# Shaping a minibinder for a Vibrio transcriptional regulator

The target, a transcriptional regulator from Vibrio (possibly one domain of it): MHLTSRFITSALNIDFDSYNGKSIHKLLFIGLSLRCDNLRYTTISTDELMSFCLCTRPTVLSAIKYLEANSFITVQRSTGGLSSYKFCSLPHFSSDLRYHDNLVSRLLDMDLSGYKLKSIHKLVLICMASASDFDYSVSLTVQEIMSFCLATKPTVINAIKHLESLGIVAVTQKSGSSNVYYLLLDFFPTDGLKLLGALKGFNEFPQIERETPEQMMEKNERAIRSVGLDKLISGLDLEGTSEE

The starting binder, 63 residues long: SAADDWAEYNKKLFKLERAIDILKAQDQGSPEIQRNIQILQNQFMAVHMLAERARRQIIAENQ

Structure prediction before any mutation:
Amino acid sequence: MHLTSRFITSALNIDFDSYNGKSIHKLLFIGLSLRCDNLRYTTISTDELMSFCLCTRPTVLSAIKYLEANSFITVQRSTGGLSSYKFCSLPHFSSDLRYHDNLVSRLLDMDLSGYKLKSIHKLVLICMASASDFDYSVSLTVQEIMSFCLATKPTVINAIKHLESLGIVAVTQKSGSSNVYYLLLDFFPTDGLKLLGALKGFNEFPQIERETPEQMMEKNERAIRSVGLDKLISGLDLEGTSEE
Amino acid sequence: SAADDWAEYNKKLFKLERAIDILKAQDQGSPEIQRNIQILQNQFMAVHMLAERARRQIIAENQ
């Protein structure tokens, strides 16, 4: 379903700053894009949006009005506590150089309501997940997080400290302007050693020797061949993008 | 070149995603199918990192 994937990717990369957007506007737009069908409709209750965005009903309703006023969506008729939203033509759709971000998709499917989090915390997590290498770590500057989240430096720093205090993120400070963040949510398929380091309360993580992406690809190719999955993959060569 | 690498890695990612979708459609709680899905997801992760590196190289070359 390329269309659904494009909506999620567009939502992650849209420049809400040009529309005086805030974190909640971007997060709500991401939430709507998750359930978007092939006709650009999303049907979802306000209560579900409150749970996804980790915010109050007035905040959700205000953010919906913002998205409608700036022509990102149109609101269709509400029936039985459900509303339908149609994505306008995605005039801000950027070229999608990322194929699929399985880590972001897993984070977006997770129920975070039990974690004492707010919208800004969830959007910071989405930022980290979208920029992560597949070892669930990422090197980001605070400025990069500020730009993604549409938030001030104090807001971002406080959000990161809150996530760290809950054990959801571990932070390792590097020399220079970058930090390394480790995502510690149980739904990530994570290396146990990184989780053990965070759980032991170390302020700095030891530098972990990592396989190169080339080494990982070679190892995984051997595994694919050993179980015969290479035959399945090779049968897909002639279909291209139009086969769907 | 970085552009050639980018195209090749995205082609691999597309095939891996389709293979994962095929196995998920067959999955009825089979541990073998779930293990095979994990093997493909591991390869998807590795190729995705290579694709991102190629994308960054293209961006750097274009300034």
């Amino acid at each position: 379903m390329h269309l659904t994937s494009r909506f999620i990717t567009s939502a992650l990369n849209i420049d809400f700053d040009s529309y005086n957007g805030k974190s909640i506007h971007k997060l709500l737009f991401i939430g709507l894009s998750l359930r978007c069908d092939n006709l650009r409709y999303t049907t979802i209750s306000t209560d579900e949006l409150m749970s996804f965005c980790l915010c109050t009903r007035p905040t959700v309703l205000s953010a919906i009005k913002y998205l409608e006023a700036n022509s990102f969506i149109t609101v269709q008729r509400s029936t039985g506590g459900l509303s339908s939203y149609k994505f306008c033509s995605l005039p801000h759709f950027s070229s999608d150089l990322r194929y699929h971000d399985n880590l972001v998709s897993r984070l977006l499917d997770m129920d975070l309501s039990g974690y004492k989090l707010k919208s800004i915390h969830k959007l910071v997590l989405i930022c980290m997940a979208s920029a992560s290498d597949f070892d669930y770590s990422v090197s980001l500057t605070v400025q990069e997080i500020m730009s993604f989240c549409l938030a001030t430096k104090p807001t971002v720093i406080n959000a990161i400290k809150h996530l760290e205090s809950l054990g959801i993120v571990a932070v390792t400070q590097k020399s220079g302007s970058s930090n390394v963040y480790y995502l510690l949510l149980d739904f990530f398929p994570t290396d146990g050693l990184k989780l053990l380091g965070a759980l032991k309360g170390f302020n700095e993580f030891p530098q972990i020797e990592r396989e190169t992406p080339e080494q990982m690809m070679e190892k995984n190719e051997r595994a694919i061949r050993s179980v015969g999955l290479d035959k399945l993959i090779s049968g897909l060569d002639l279909e291209g993008t139009s086969e769907e | 070149s970085a552009a050639d690498d980018w195209a090749e890695y995205n082609k691999k990612l597309f095939k891996l995603e389709r293979a994962i979708d095929i196995l998920k459609a067959q999955d009825q709680g089979s541990p073998e199918i779930q293990r095979n899905i994990q093997i493909l997801q591991n390869q998807f992760m590795a190729v995705h990192m290579l694709a991102e590196r190629a994308r960054r190289q293209i961006i750097a070359e274009n300034q």

The binder begins with two helices against a largely hydrophobic site. Helix 1 meets target Leu232, Ile233 and Leu236, while helix 2 lies along target Met216, Met217, Ile224 and Leu229. Binder Lys15 and Arg53 form salt bridges with target Asp237 and Glu214, respectively.

All structures and binding effects here are computed, not measured. Each mutant is made from and compared with the parent sequence, the best design so far. Residues numbered up to 63 are the binder's, and higher numbers are the target's.

## The middle of the helices

Binder Phe14 only grazes target Gly240. Gln43 lies against Met217, Asn220 and Ile224 and hydrogen-bonds to Glu221 and the Met217 backbone. Briefly, what does F14M+Q43V do to binding?

Prediction: Impairs it greatly, so the parent sequence stays. The mutant cannot be placed reliably on the target. Valine cannot make glutamine's side-chain hydrogen bonds, which may matter, but either substitution could be responsible.

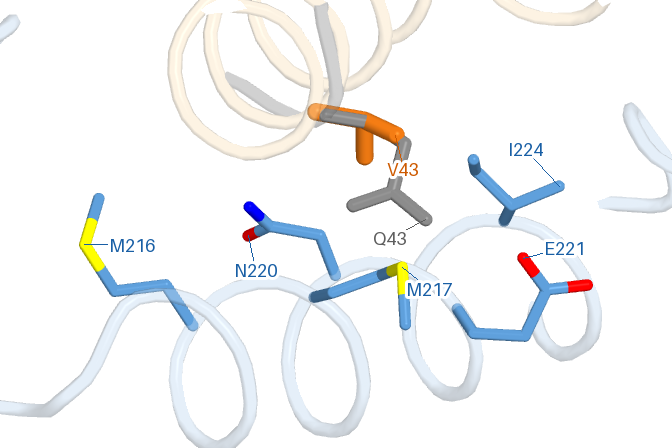
Q43V laid onto the earlier pose near target Met217, Asn220, Glu221 and Ile224, with the old side chain gray, the new one orange and target residues blue. Throughout, dashed lines are the polar contacts of just the one model drawn; a bond that most other predictions lack is treated as absent in the text.

Binder Asn10, in helix 1, has no steady partner. True or false: compared with the parent sequence, N10T changes binding very little.

Prediction: False; binding improves, and N10T is carried forward. The binder shifts, setting Thr10 against target Tyr136 and Phe188. Trp6 gains a hydrogen bond to the Leu183 backbone, Leu13 reaches Phe188 and Phe14 reaches Asn102, while Arg18 leaves Leu236. Threonine, less polar than asparagine, probably suits this aromatic patch better.

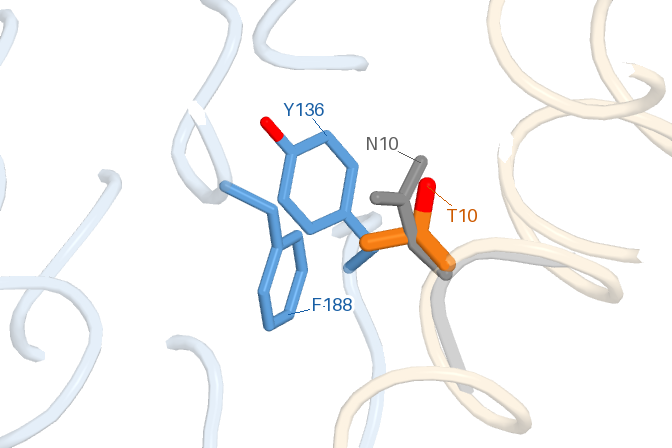
N10T beside target Tyr136 and Phe188, with the old binder laid onto the new pose.

## Helix 1 at Tyr136 and Phe188

Binder Trp6 rests on target Tyr136 and hydrogen-bonds to the Leu183 backbone. Does W6Y disrupt the association?

Prediction: Yes, association is disrupted, and Trp6 stays. The pose moves, Tyr6 finds no lasting contact, and Leu13 and Phe14 lose packing. In this background, the smaller ring may fail to hold helix 1 in place.

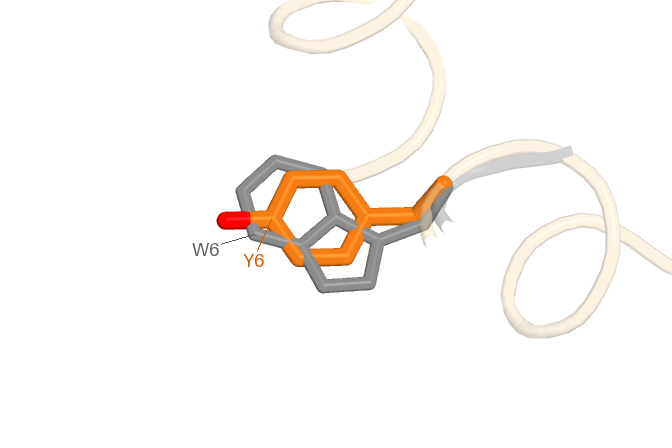
W6Y, with the old binder laid onto the new pose.

Binder Leu13 touches target Phe188. What is the consequence of L13Y for binding?

Prediction: Decline. Leu13 is retained. Tyr13 reaches Pro189 as well as Phe188, but Phe14 loses Asn102 and Phe188, and His48 loses its hydrogen bond to the Phe188 backbone. The larger side chain seems to displace its neighbors.

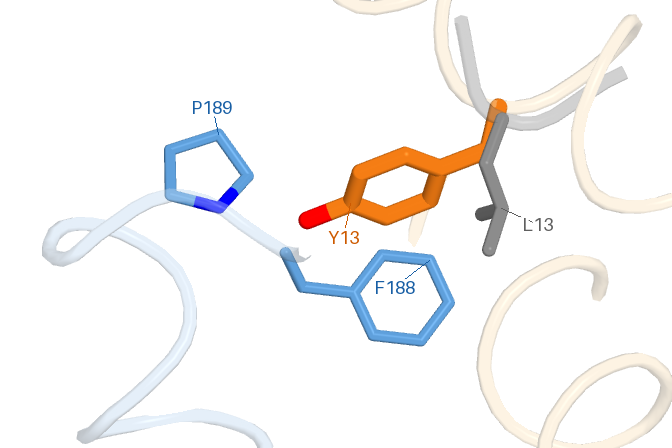
L13Y beside target Phe188 and Pro189.

## Toward the helix ends

Binder Ala3, early in helix 1, touches target Tyr182, and Met49 in helix 2 touches Pro213 and Met216. Does A3L+M49R weaken or strengthen the association?

Prediction: Strengthens it, and both substitutions enter the parent sequence. Leu3 spans Thr172 and Tyr182, while Arg49 keeps only Pro213. Arg18 regains Leu236, and Trp6 loses its hydrogen bond. Leucine's larger nonpolar surface may help, but neither substitution is tested alone.

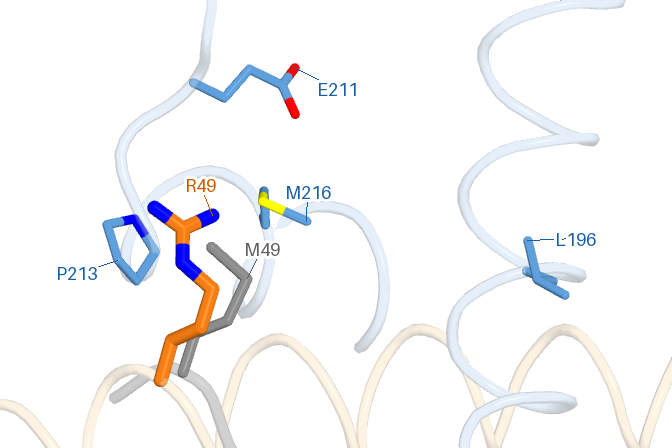
M49R among target Leu196, Glu211, Pro213 and Met216.

Binder Ile59, late in helix 2, sits against target Gly167. With I59R, is binding tightened or loosened?

Prediction: Seemingly neither, so Ile59 stays. Arg59 adds hydrogen bonds to the Gly167 and Leu184 backbones. Such bonds replace ones made with water, which may explain the lack of gain.

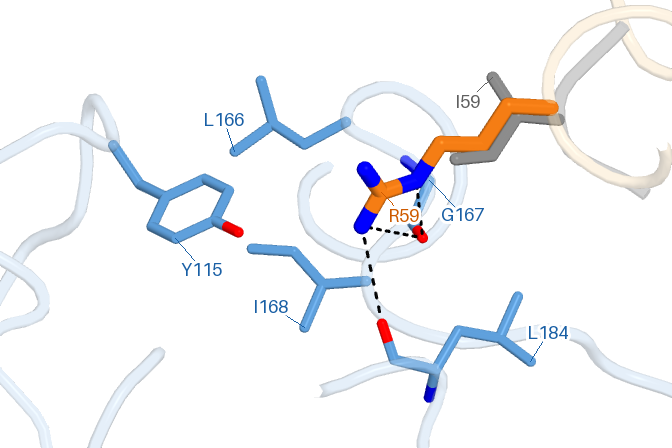
I59R near target Gly167, Ile168 and Leu184.

Binder Leu23, late in helix 1, contacts target Leu232. Briefly, what does L23I do to binding?

Prediction: No appreciable effect, and Leu23 stays. Ile23 still meets Leu232, although Lys15 and Ile39 lose some packing. Either aliphatic shape appears adequate.

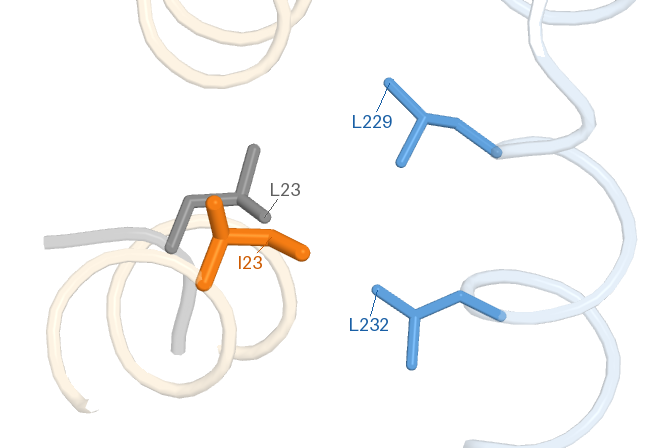
L23I beside target Leu229 and Leu232.

Binder Leu3 lies against target Thr172 and Tyr182. True or false: L3Y changes binding very little.

Prediction: False; binding deteriorates sharply, and Leu3 is kept. Tyr3 has no stable partner, and the binder shifts, with Trp6, Thr10 and Leu13 losing contacts. A rigid ring probably fits poorly where alanine and leucine both sit.

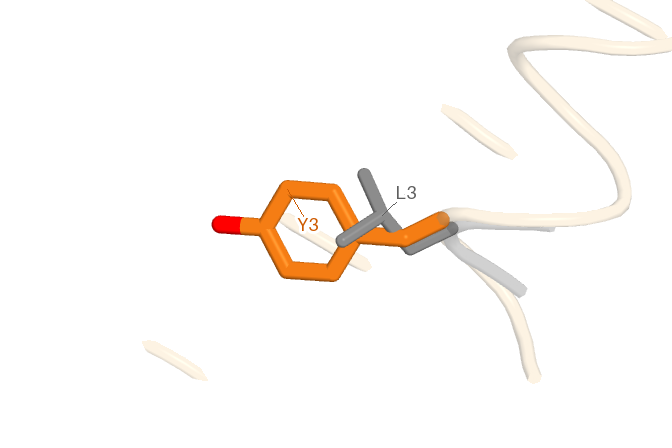
L3Y, with the old binder laid onto the new pose.

## Along the face of helix 1

Binder Trp6 now nestles against target Tyr136, Leu183 and Leu184. With Leu3 and Arg49 present, does W6Y disrupt the association?

Prediction: Yes, severely, and the parent sequence is unchanged. Tyr6 again fails to settle on the target, so the loss of tryptophan's packing is a likely cause.

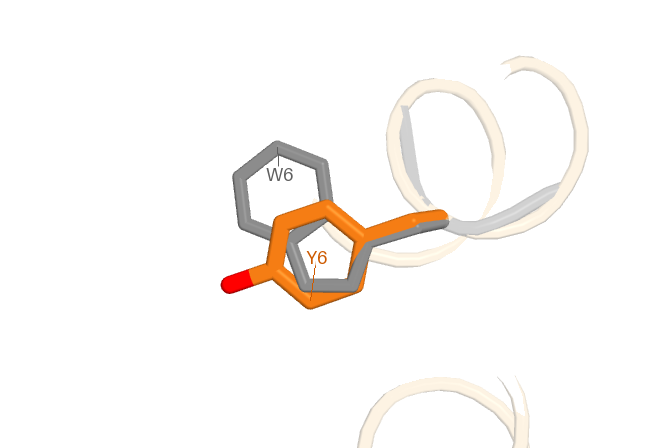
W6Y, with the old binder overlaid on the new pose.

Binder Trp6 has those same partners, while Phe14 touches target Arg106, Phe134, Tyr136 and Phe188. What is the consequence of W6M+F14Y for binding?

Prediction: None, or nearly so, and neither substitution is kept. Met6 merely brushes Leu185, and Tyr14 contacts Phe134, Phe188 and Leu238. On helix 2, Phe44 gains Leu193 and Met45 gains Thr190. Gains may offset losses, but the two substitutions' effects cannot be separated.

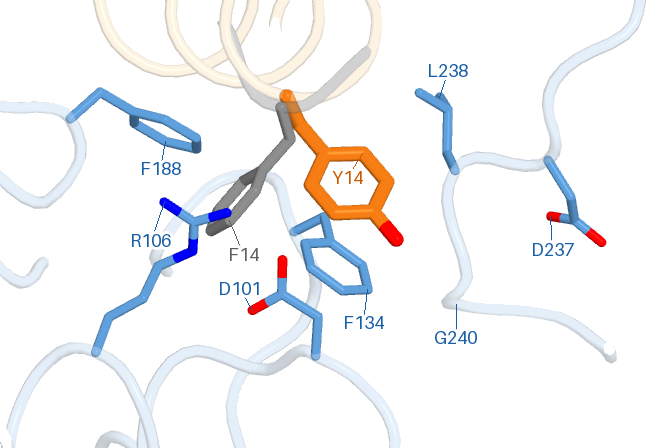
F14Y among target Arg106, Phe134, Phe188 and Leu238.

Binder Arg18 leans on target Leu236. Does R18M weaken or strengthen the association?

Prediction: Does neither, so Arg18 stays. Met18 keeps the Leu236 contact, suggesting that the side chain's nonpolar length matters more than its charge. Lys15 trades its Asp237 salt bridge for packing against Leu238.

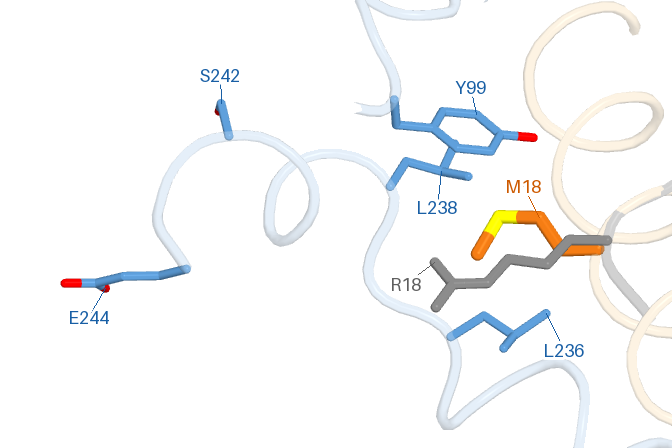
R18M near target Leu236 and Leu238.

Binder Thr10 rests against target Tyr136. With T10A, is binding tightened or loosened?

Prediction: Tightened, by the look of it, and Ala10 joins the parent sequence. It touches Asp135 and Tyr136. Trp6 recovers its hydrogen bond to the Leu183 backbone and reaches Leu185, and Phe14 gains Leu238, although the Lys15 salt bridge goes. Small, helix-favoring alanine plausibly lets helix 1 seat better than threonine or asparagine does.

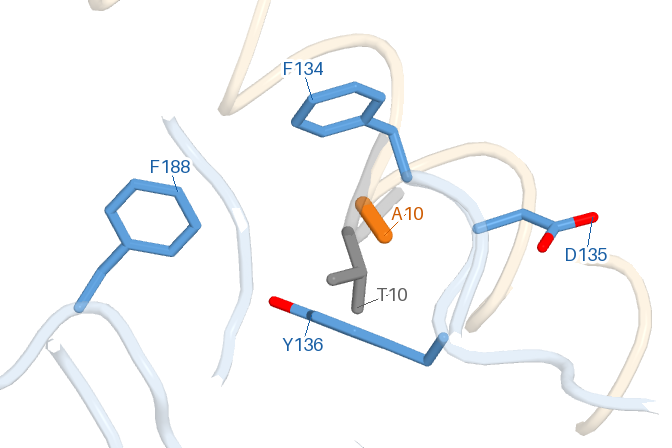
T10A among target Phe134, Asp135, Tyr136 and Phe188.

Binder Trp6 now contacts target Tyr136, Leu184 and Leu185 and hydrogen-bonds to the Leu183 backbone. Briefly, what does W6Y do to binding alongside Ala10?

Prediction: Essentially nothing, and Trp6 stays. This time Tyr6 lies against Tyr136 and Leu184 and hydrogen-bonds to the Leu183 and Leu185 backbones. Ala10 may let the smaller ring come within reach. The same substitution can thus fare very differently after one neighbor changes.

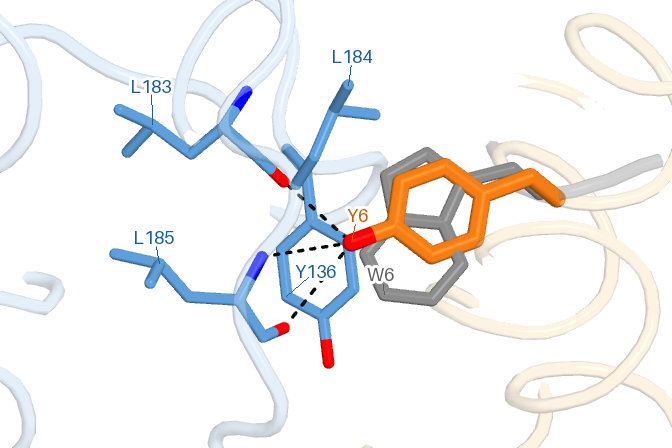
W6Y beside target Tyr136, Leu183, Leu184 and Leu185.

## Helix 2 near Leu195

Binder Phe44 sits against target Phe188 and Leu195. True or false: F44N changes binding very little.

Prediction: False; binding deteriorates greatly, and Phe44 is retained. Asn44 makes no steady contact, and Trp6, Glu52 and Arg55 lose packing around Leu185 and Asp186. A short polar amide presumably cannot replace a ring on this hydrophobic surface.

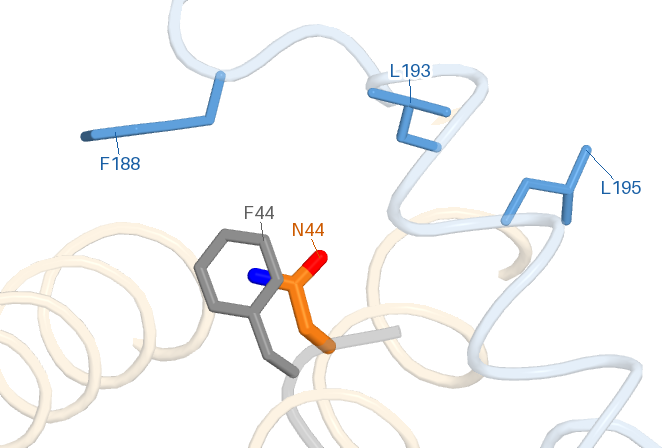
F44N near target Phe188, Leu193 and Leu195.

Binder Gln41 only skims target Leu195. Does Q41A disrupt the association?

Prediction: Yes, association is disrupted, so Gln41 stays. Ala41 grazes Leu199, and Phe14 loses Leu238. These small contact changes do not clearly explain the result.

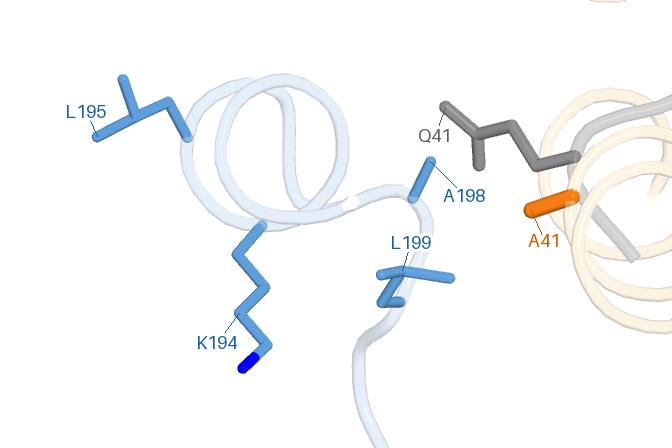
Q41A near target Lys194, Leu195, Ala198 and Leu199.

## The center and ends of helix 1

Binder Phe14 is surrounded by target Leu103, Arg106, Phe134, Tyr136, Phe188 and Leu238, while Lys24 just reaches Lys194. What is the consequence of F14L+K24T for binding?

Prediction: Decline, and a steep one, so neither substitution is kept. Leu14 holds only Phe134 and Phe188, and Thr24 has no regular partner. A less well filled pocket is a plausible cause, though K24T may contribute.

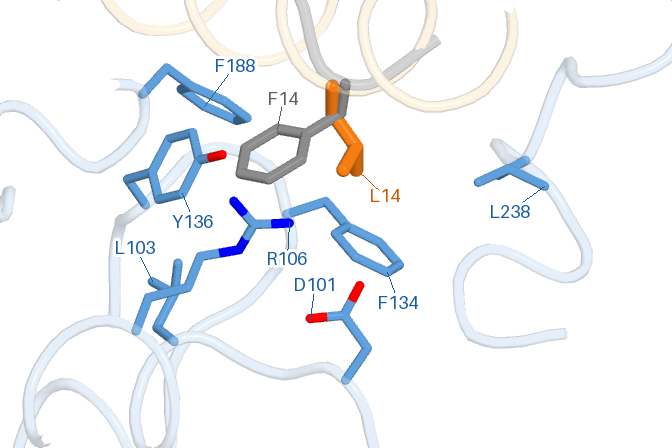
F14L among target Leu103, Arg106, Phe134, Tyr136, Phe188 and Leu238.

Binder Leu3 contacts target Tyr182, and Leu16 lightly brushes Ile233. Does L3K+L16V weaken or strengthen the association?

Prediction: Weakens it greatly, and the parent sequence stands. No dependable pose emerges, so contacts offer no explanation. Lysine adds charge at a packing position and valine favors helices less than leucine does, so either could be at fault.

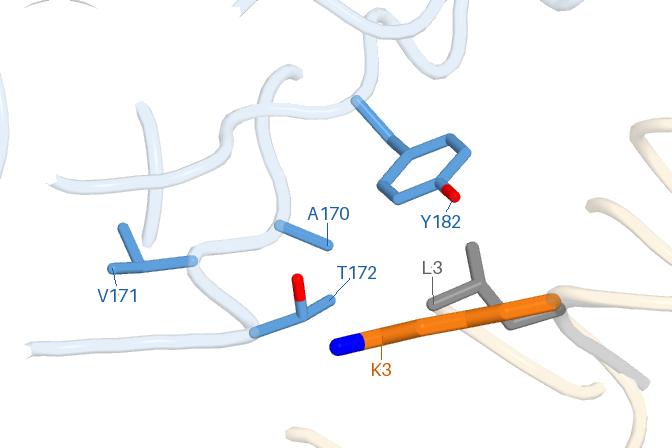
L3K laid onto the earlier pose near target Ala170, Val171, Thr172 and Tyr182.

## The whole interface

The best design carries A3L+N10A+M49R and is predicted to bind far better than the start: SALDDWAEYAKKLFKLERAIDILKAQDQGSPEIQRNIQILQNQFMAVHRLAERARRQIIAENQ

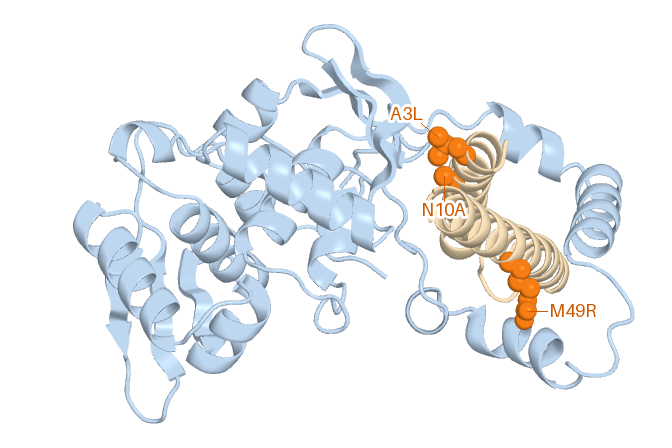
The final complex, with the target pale blue, the binder pale orange and side chains that differ from the start as orange spheres.

On helix 1, the predictions favor a small residue at position 10, with alanine the best of those tried against target Asp135 and Tyr136. Around it they favor leucine at 3 against Tyr182, leucine at 13 against Phe188, and probably an aromatic ring at 14 beside Phe134 and Phe188. Tryptophan is the dependable choice at 6, by Tyr136 and the Leu183 backbone, and tyrosine matches it only alongside Ala10.

On helix 2, they favor a large hydrophobic side chain at 44 against target Phe188 and Leu195, and glutamine over alanine at 41. The favored model also keeps Ile39, Leu40 and Leu50 on nonpolar surface, Gln43 and His48 hydrogen-bonded to Glu221 and Asp186, and Arg53 paired with Glu214, though none of these is tested alone.

Positions 18, 23 and 59 tolerate the substitutions tried, without predicted gain. The predictions argue against tyrosine at 3 or 13 and a short polar residue at 44, and, less certainly because they come in pairs, against F14M+Q43V, F14L+K24T and L3K+L16V. Overall, they favor a snug nonpolar fit around target Tyr136 and Phe188 that leaves neighboring contacts intact.